Side-chain swaps in an antibody Fv directed at a ribonuclease P protein

The site on this target, the ribonuclease P protein component from Rikenellaceae, poses a problem of mixed chemistry. Its largely helical surface sets nonpolar side chains among glutamates and lysines, so a binder must cover the former while accommodating charges of both signs. All structures and binding changes described here are computed predictions, not laboratory observations.

Target sequence: MTKVERLHTEGKKYYSYPYRLYVLDNTDGDADETVISVPKKIFKRAVKRNLVRRRTREALRHIKKECPDFAGKDILMVYTANEILEYGKIAECLSNALAKVAQGA

Starting Fv: VH: QVQLQESGPGLVKPSETLSLTCTVSGGSITGAFTFWTWIRQSPGKGLEWIGHIFLAGITDYNPSLKSRLTISIDTSKTQFSLKLSSVTAADTAIYYCVRYNTAPPSDIWGQGTMVTVSS VL: DIQMTQSPSSLSASVGDRVTITCQASQDVYDNLNWYQQKPGKAPKLLIYDATSLQTGVPSRFSGSGSGTDFTFTISSLQPEDIATYFCQHYDYYGRAFGGGTKVEIK

Here is the predicted structure of the unmutated complex.
């Protein structure tokens, strides 16, 4: 079973528009993994999907720089909006989603 | 304990730039889940979110103000600021700076500072 | 651009009464709705976050309910110190907007 399949099936679920998160503790001793999924059925052009992924990765880099609480976690991030949000909005929304993960439970 | 204090001129002439600073004491001005926020309150429009800055540089602005608005942060001075250009009488209000945390949600408000736009 | 419609704009009630305030969002805001209390001459204070969660230190007579577009704030037994204006506020990727407020007075 791939890491992505395990995250989707076994991960703890969190929702904060436009992100759906699936989170597992990384107990394997390998590097923490983050996967960003942008559905092809919503964004048919690869350039659009890659723009969303790039903005999400950059926002995540900023959040992790300020908050180490995500060490030891594997995360699948699924973007669910049908429009491409501006970077500032993506960063805000991702922060809100990850705040739920940081609170636990 | 963290405290916030607004500072800046209480009177601004029409068409000029309103400039306010929020000084944060008793804590740092960093954090992944902390939104450094400006809110204003007037008799005509009630409470109005102006915008915020977080992650030491990422801003989000009220669309009605966005074209005239700059929010910035100085982490070395533990301050964040507001500049609103081309002001009119409609910008007369009490201006608050606010620390809003989201993990867990909490807020700390400044005392507020009255800004009057008048010739 | 989300509009928050809050009702009523004012109310008067006796100590011990149950007070109910409603807030309607023009679009689905999920549970991203807060309730604030503002006493005269003071900054607002967060009471309820994410529609239903009570902020630390806030008395349990305050509660919130709802999701999506329709939200309710309740004071189960009004106390004299609850004289204030109450505001709903949404947040999410649409930005933030406040309701018009409800002024609560004691008869």
């Amino acid at each position: 079973m791939t890491k992505v399949e395990r995250l989707h099936t076994e991960g703890k679920k969190y929702y904060s528009y436009p992100y759906r998160l699936y989170v597992l503790d990384n107990t394997d001793g390998d590097a923490d993994e983050t996967v960003i999924s942008v559905p092809k059925k919503i964004f048919k052009r690869a350039v659009k999907r890659n723009l969303v992924r790039r903005r999400t990765r950059e926002a995540l880099r900023h959040i992790k720089k300020e908050c180490p609480d995500f060490a030891g976690k594997d995360i699948l991030m699924v973007y669910t909006a049908n429009e491409i949000l501006e970077y500032g909005k993506i960063a805000e929304c991702l922060s809100n989603a990850l705040a739920k993960v940081a609170q636990g439970a | 304990q963290v405290q916030l204090q607004e500072s800046g001129p209480g009177l601004v002439k029409p068409s000029e730039t309103l400039s306010l600073t929020c000084t944060v004491s008793g804590g740092s001005i960093t954090g992944a889940f902390t939104f450094w926020t400006w809110i204003r309150q007037s008799p005509g429009k009630g409470l109005e979110w102006i915008g915020h800055i977080f992650l030491a540089g990422i801003t989000d602005y009220n669309p009605s103000l966005k074209s005239r608005l700059t929010i910035s942060i100085d982490t070395s001075k533990t301050q964040f600021s507001l500049k609103l250009s081309s002001v009119t009488a409609a910008d007369t209000a009490i201006y608050y700076c606010v620390r809003y945390n989201t993990a867990p949600p909490s807020d700390i408000w400044g005392q507020g500072t009255m800004v009057t736009v008048s010739s | 651009d989300i509009q928050m419609t809050q009702s009523p704009s004012s109310l008067s009630a006796s100590v011990g009464d149950r007070v109910t305030i409603t807030c309607q969002a023009s679009q689905d805001v999920y549970d991203n709705l807060n309730w604030y209390q503002q006493k005269p001459g003071k900054a607002p204070k967060l009471l309820i976050y994410d529609a239903t969660s009570l902020q630390t230190g806030v008395p349990s007579r305050f509660s919130g309910s709802g999701s999506g577009t329709d939200f309710t704030f309740t004071i189960s037994s009004l106390q004299p110190e609850d004289i204030a204006t109450y505001f709903c506020q949404h947040y999410d990727y649409y930005g933030r907007a406040f309701g018009g407020g409800t002024k609560v007075e004691i008869k």

Numbering is sequential along each chain. Binder residues carry the prefix VH or VL, and unprefixed residues belong to the target. The starting Fv serves as the first lead.

The mutant combining VL Tyr93Arg and VL Tyr94Ser scores above the start and becomes the current lead. VL Tyr93 in CDR-L3 touches Tyr17, Leu85 and Cys93 and hydrogen-bonds to Glu83 and the Lys89 backbone, whereas the arginine keeps only Tyr17. VL Tyr94 merely grazes Lys89, and the serine finds no steady partner, although VL Tyr91 now meets Asn96. These sparser contacts do not readily explain the gain.

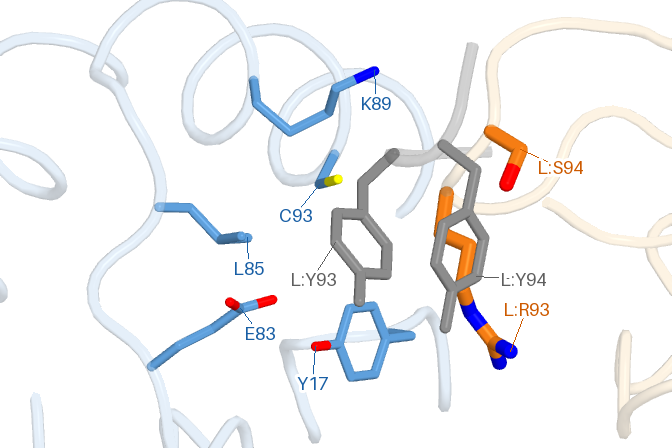
VL Tyr93Arg and VL Tyr94Ser near Tyr17, Glu83, Leu85, Lys89 and Cys93, with old side chains gray, new ones orange and target residues blue. Only one of the repeated predictions is pictured each time, with dashes for its possible hydrogen bonds; the description keeps to bonds found in a majority of the models.

Pairing VL Asp31Trp with VL Asp50Tyr is predicted to diminish binding, so the lead stands. VL Asp31 in CDR-L1 forms a salt bridge with Lys100, while the tryptophan makes no lasting contact. The new tyrosine lies against Lys100, replacing an aspartate that only brushes Gln103. VL Arg96 gains a salt bridge to Glu92, but VH Gly31 loses its backbone hydrogen bond to Glu66. Ring packing may be a poor substitute for pairing the lysine's charge.

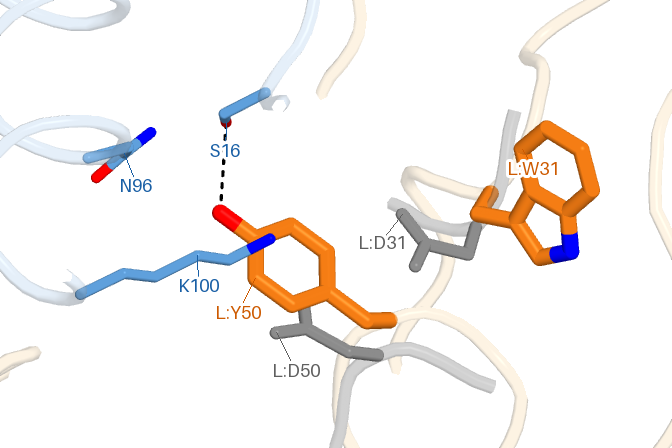
VL Asp31Trp and VL Asp50Tyr near Ser16, Asn96 and Lys100, with the old binder laid onto the new pose.

With VH Phe33Trp and VH Asp60Asn, the Fv comes out ahead in the prediction, and both swaps are kept. The CDR-H1 tryptophan occupies the same mostly nonpolar patch as the phenylalanine (Ile63, Cys67, Phe70, Ser95, Leu98, Ala99 and Ala102), perhaps filling it better. In CDR-H2, VH Asp60 pairs with Lys89 but sits close to the like charge of Glu92. Neutral asparagine gives up the salt bridge and instead hydrogen-bonds to Glu92 and the backbone of Gly88 and Lys89. VL Ser94 also gains a hydrogen bond to Glu92. Either swap could account for the improvement.

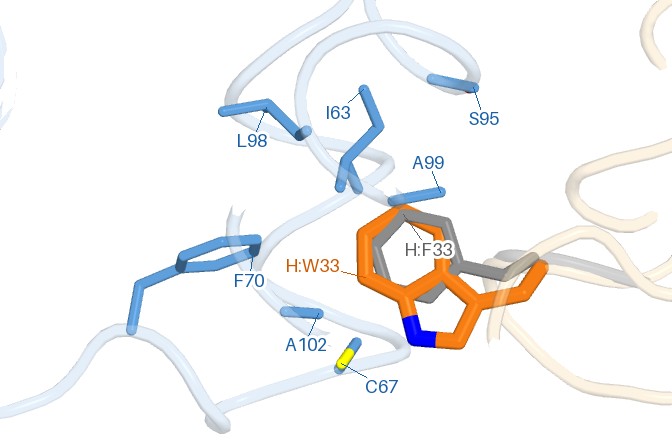
VH Phe33Trp with Ile63, Cys67, Phe70, Leu98 and Ala99.

VH Ala56His together with VL Asn32Trp scores far below the current lead. In the lead, the alanine just reaches Glu66 and the asparagine hydrogen-bonds to Lys100. The mutant cannot be placed reliably on the target, so its contacts are unknown. Added bulk at either position is a possible cause.

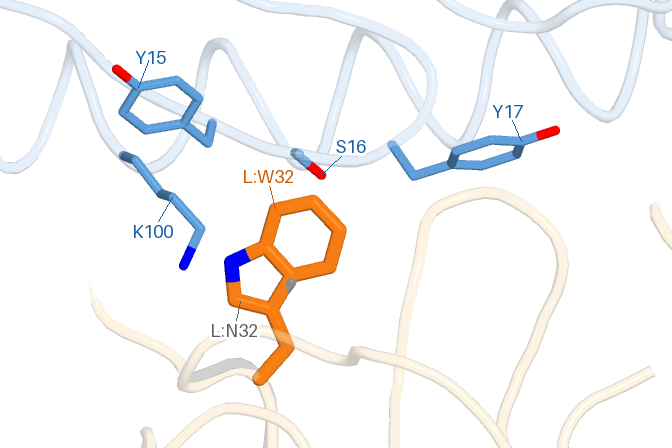
VL Asn32Trp near Tyr15, Tyr17 and Lys100, with the mutant laid onto the earlier design's pose.

On its own, VH Trp33Tyr is predicted to diminish binding and is dropped. Tyrosine retains most of the tryptophan's partners but loses Ile63, and VL Asp31 and VL Asn32 both let go of Lys100. A smaller ring tipped with a hydroxyl probably suits this greasy patch less well than the broad indole.

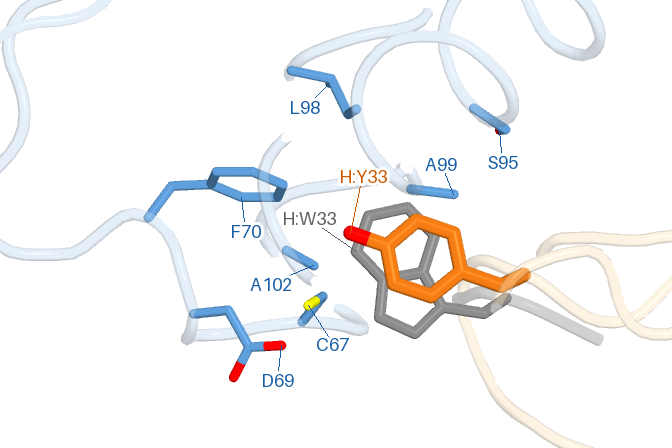
VH Trp33Tyr with Cys67, Asp69, Phe70, Leu98 and Ala99.

The reversion VL Arg93Tyr comes out behind in the prediction. Tyrosine adds Leu85 to the Tyr17 contact, but VL Ser94 loses its hold on Lys89 and Glu92, and VL Asn32 loses its hydrogen bond to Lys100. Arginine is thus preferred in this background, possibly because its flexible chain lets neighboring residues settle into their polar contacts.

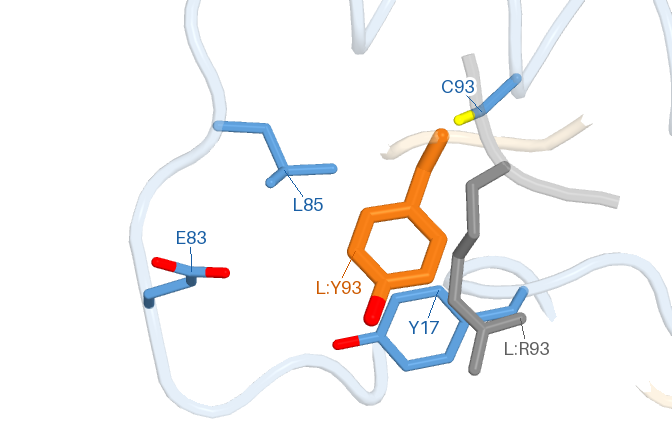
VL Arg93Tyr with Tyr17, Glu83, Leu85 and Cys93.

A mutant carrying VH His52Asp and VH Pro105Glu falls far behind in the prediction. VH His52 in CDR-H2 rests against Glu92 and hydrogen-bonds to it, while the CDR-H3 proline only skims Gln103. No dependable binding arrangement emerges for the mutant. A carboxylate facing Glu92 would be expected to repel it, though removing the proline may also unsettle its loop.

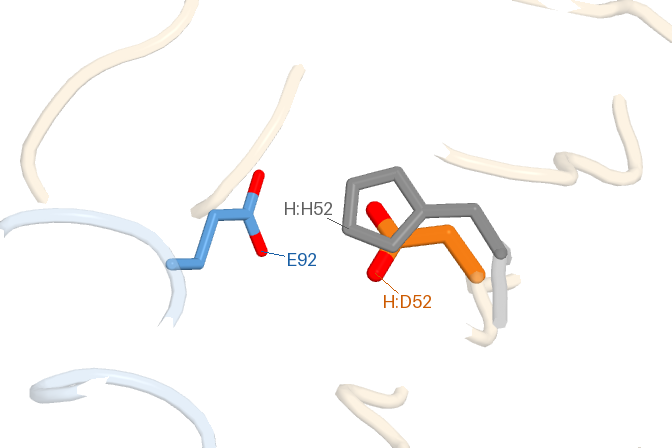
VH His52Asp and Glu92.

VH Leu55Lys plus VL Tyr30Asn is predicted to diminish binding sharply. The CDR-H2 leucine lies across His62 and Ile63, but lysine keeps only Ile63. The asparagine still touches Tyr15, as the tyrosine does, with less surface to offer. CDR-H1 also loosens, losing contacts with Glu66, Cys67 and Ala102. Replacing either the leucine or the aromatic ring with a polar group could be costly, and neither swap is kept.

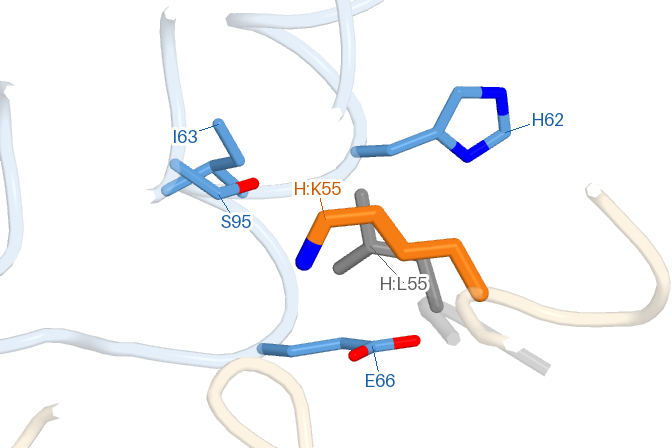
VH Leu55Lys with His62, Ile63, Glu66 and Ser95.

The single swap VH Ala56Gly scores about level with the current lead, which retains alanine. Both residues make only glancing contact with Glu66, so the methyl group appears to contribute little.

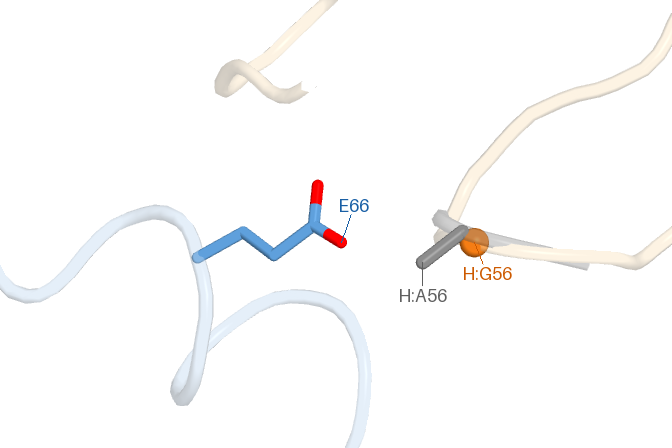
VH Ala56Gly and Glu66.

Reverting both VH Asn60Asp and VL Arg93Tyr gives a mutant that scores far below the current lead. The aspartate regains the Lys89 salt bridge but forfeits the asparagine's hydrogen bonds and again places negative charge beside Glu92. The tyrosine only grazes Tyr17, Lys89 and Cys93, and the same VL Ser94 and VL Asn32 contacts disappear as with that swap alone. The drop is larger this time, which suggests that a neutral hydrogen-bond donor near Glu92 is worth more than the salt bridge.

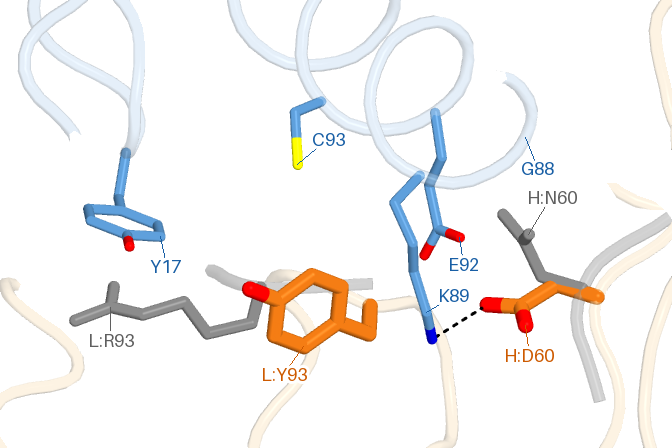
VH Asn60Asp and VL Arg93Tyr with Tyr17, Gly88, Lys89, Glu92 and Cys93.

Combining VH Pro104Asn with VL Gly95Glu leaves the Fv behind in the prediction. The proline's faint contact with Gln103 and the glycine's backbone hydrogen bond to Glu92 both vanish, and neither new residue engages the target steadily. VL Ser94 redirects its hydrogen bond from Glu92 to the Lys89 backbone. An acid introduced so near Glu92 is a plausible cause, although the two swaps are not separated.

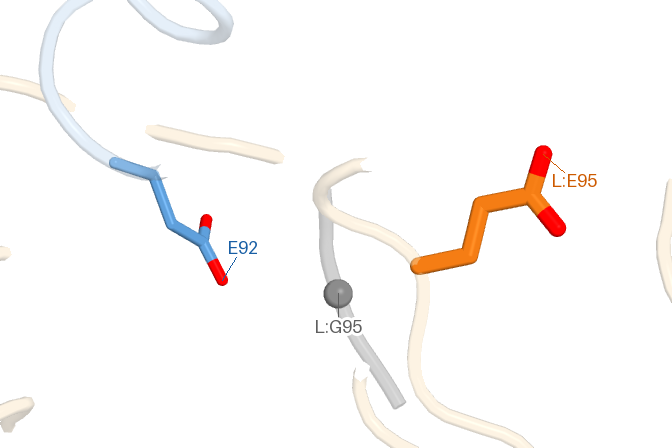
VL Gly95Glu and Glu92.

VH Ala32Gly is predicted to boost binding, and this mutant becomes the current lead. The CDR-H1 alanine sits against Glu66 and Cys67, whereas glycine forms a backbone-to-backbone hydrogen bond with Glu66. VL Tyr30 also picks up Tyr17. Without the methyl group, the loop can presumably approach more closely or adopt a better angle for that bond.

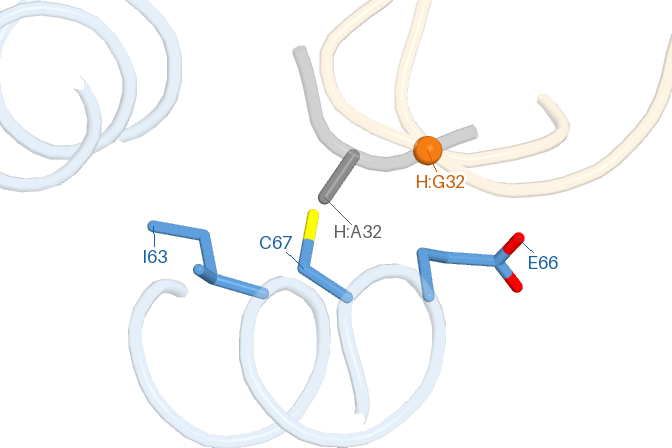
VH Ala32Gly with Ile63, Glu66 and Cys67.

The pair VH Gly31Pro and VH Gly32Tyr scores below the new lead and is discarded. Both glycines hydrogen-bond to Glu66 through their backbones. In their place, proline simply leans on Glu66 and tyrosine on Cys67 and Pro68. Proline has no amide hydrogen to donate, and both swaps restrict the loop, so the added packing apparently fails to repay the lost bonds.

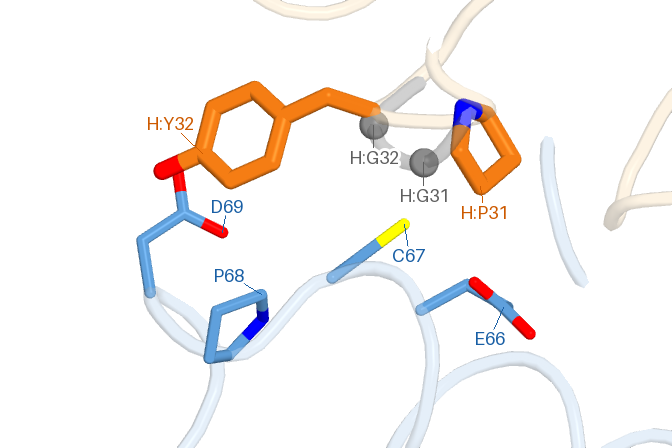
VH Gly31Pro and VH Gly32Tyr with Glu66, Cys67, Pro68 and Asp69.

For VH Phe54Tyr with VL Asp31Ser, the prediction is a steep loss of binding. The CDR-H2 tyrosine keeps the phenylalanine's contacts with Ala91 and Glu92 and adds hydrogen bonds to the backbone of Gly88 and Glu92. Serine, however, abandons the Lys100 salt bridge. Although VL Arg96 now pairs with Glu92, VL Ser94 and VL Gly95 lose their hydrogen bonds to it, and VH Gly31 loses its bond to Glu66. The missing charge, disturbance by the new hydroxyl, or both may be responsible.

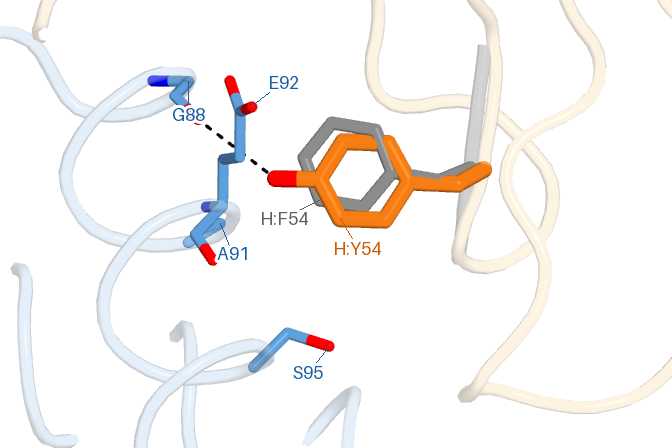
VH Phe54Tyr with Gly88, Ala91, Glu92 and Ser95.

VH Phe35Leu scores below the current lead. The CDR-H1 phenylalanine presses against Glu92, which leucine hardly reaches, and the hydrogen bonds from VL Ser94 and VL Gly95 to Glu92 disappear. The ring may hold the glutamate where those partners can meet it.

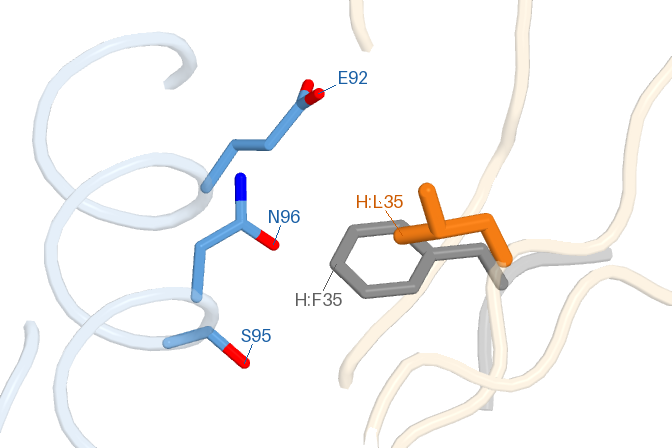
VH Phe35Leu with Glu92, Ser95 and Asn96.

The best design overall carries VH Ala32Gly, VH Phe33Trp, VH Asp60Asn, VL Tyr93Arg and VL Tyr94Ser. It scores far above the start, and its interface is predicted with confidence.

Final Fv: VH: QVQLQESGPGLVKPSETLSLTCTVSGGSITGGWTFWTWIRQSPGKGLEWIGHIFLAGITNYNPSLKSRLTISIDTSKTQFSLKLSSVTAADTAIYYCVRYNTAPPSDIWGQGTMVTVSS VL: DIQMTQSPSSLSASVGDRVTITCQASQDVYDNLNWYQQKPGKAPKLLIYDATSLQTGVPSRFSGSGSGTDFTFTISSLQPEDIATYFCQHYDRSGRAFGGGTKVEIK

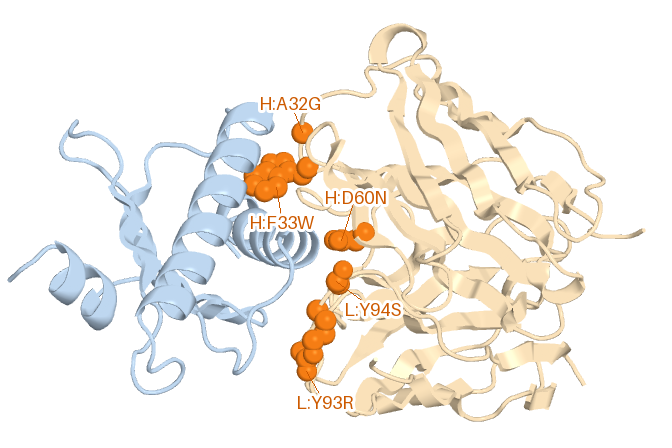
The whole final complex, with the target pale blue, the binder pale orange and side chains that differ from the start as orange spheres.

For this target, the predictions favor a large aromatic, VH Trp33, on the patch around Ile63, Phe70 and Leu98, next to glycines at VH 31 and 32 whose backbones can bond to Glu66. Glu92 is best met by hydrogen-bond donors that carry no negative charge (VH His52, VH Asn60, VL Ser94 and the VL Gly95 backbone), flanked by VH Phe35 and VH Phe54. Arginine is preferred to tyrosine at VL 93, beside Tyr17. Paired swaps give weaker support for keeping VH Leu55 on His62 and Ile63, VL Tyr30 on Tyr15, and VL Asp31 and VL Asn32 on Lys100. The changes the predictions disfavor are placing acids near Glu92, shrinking the rings at VH 33 or 35, crowding or stiffening the glycine pair, and giving up the polar contacts with Lys100.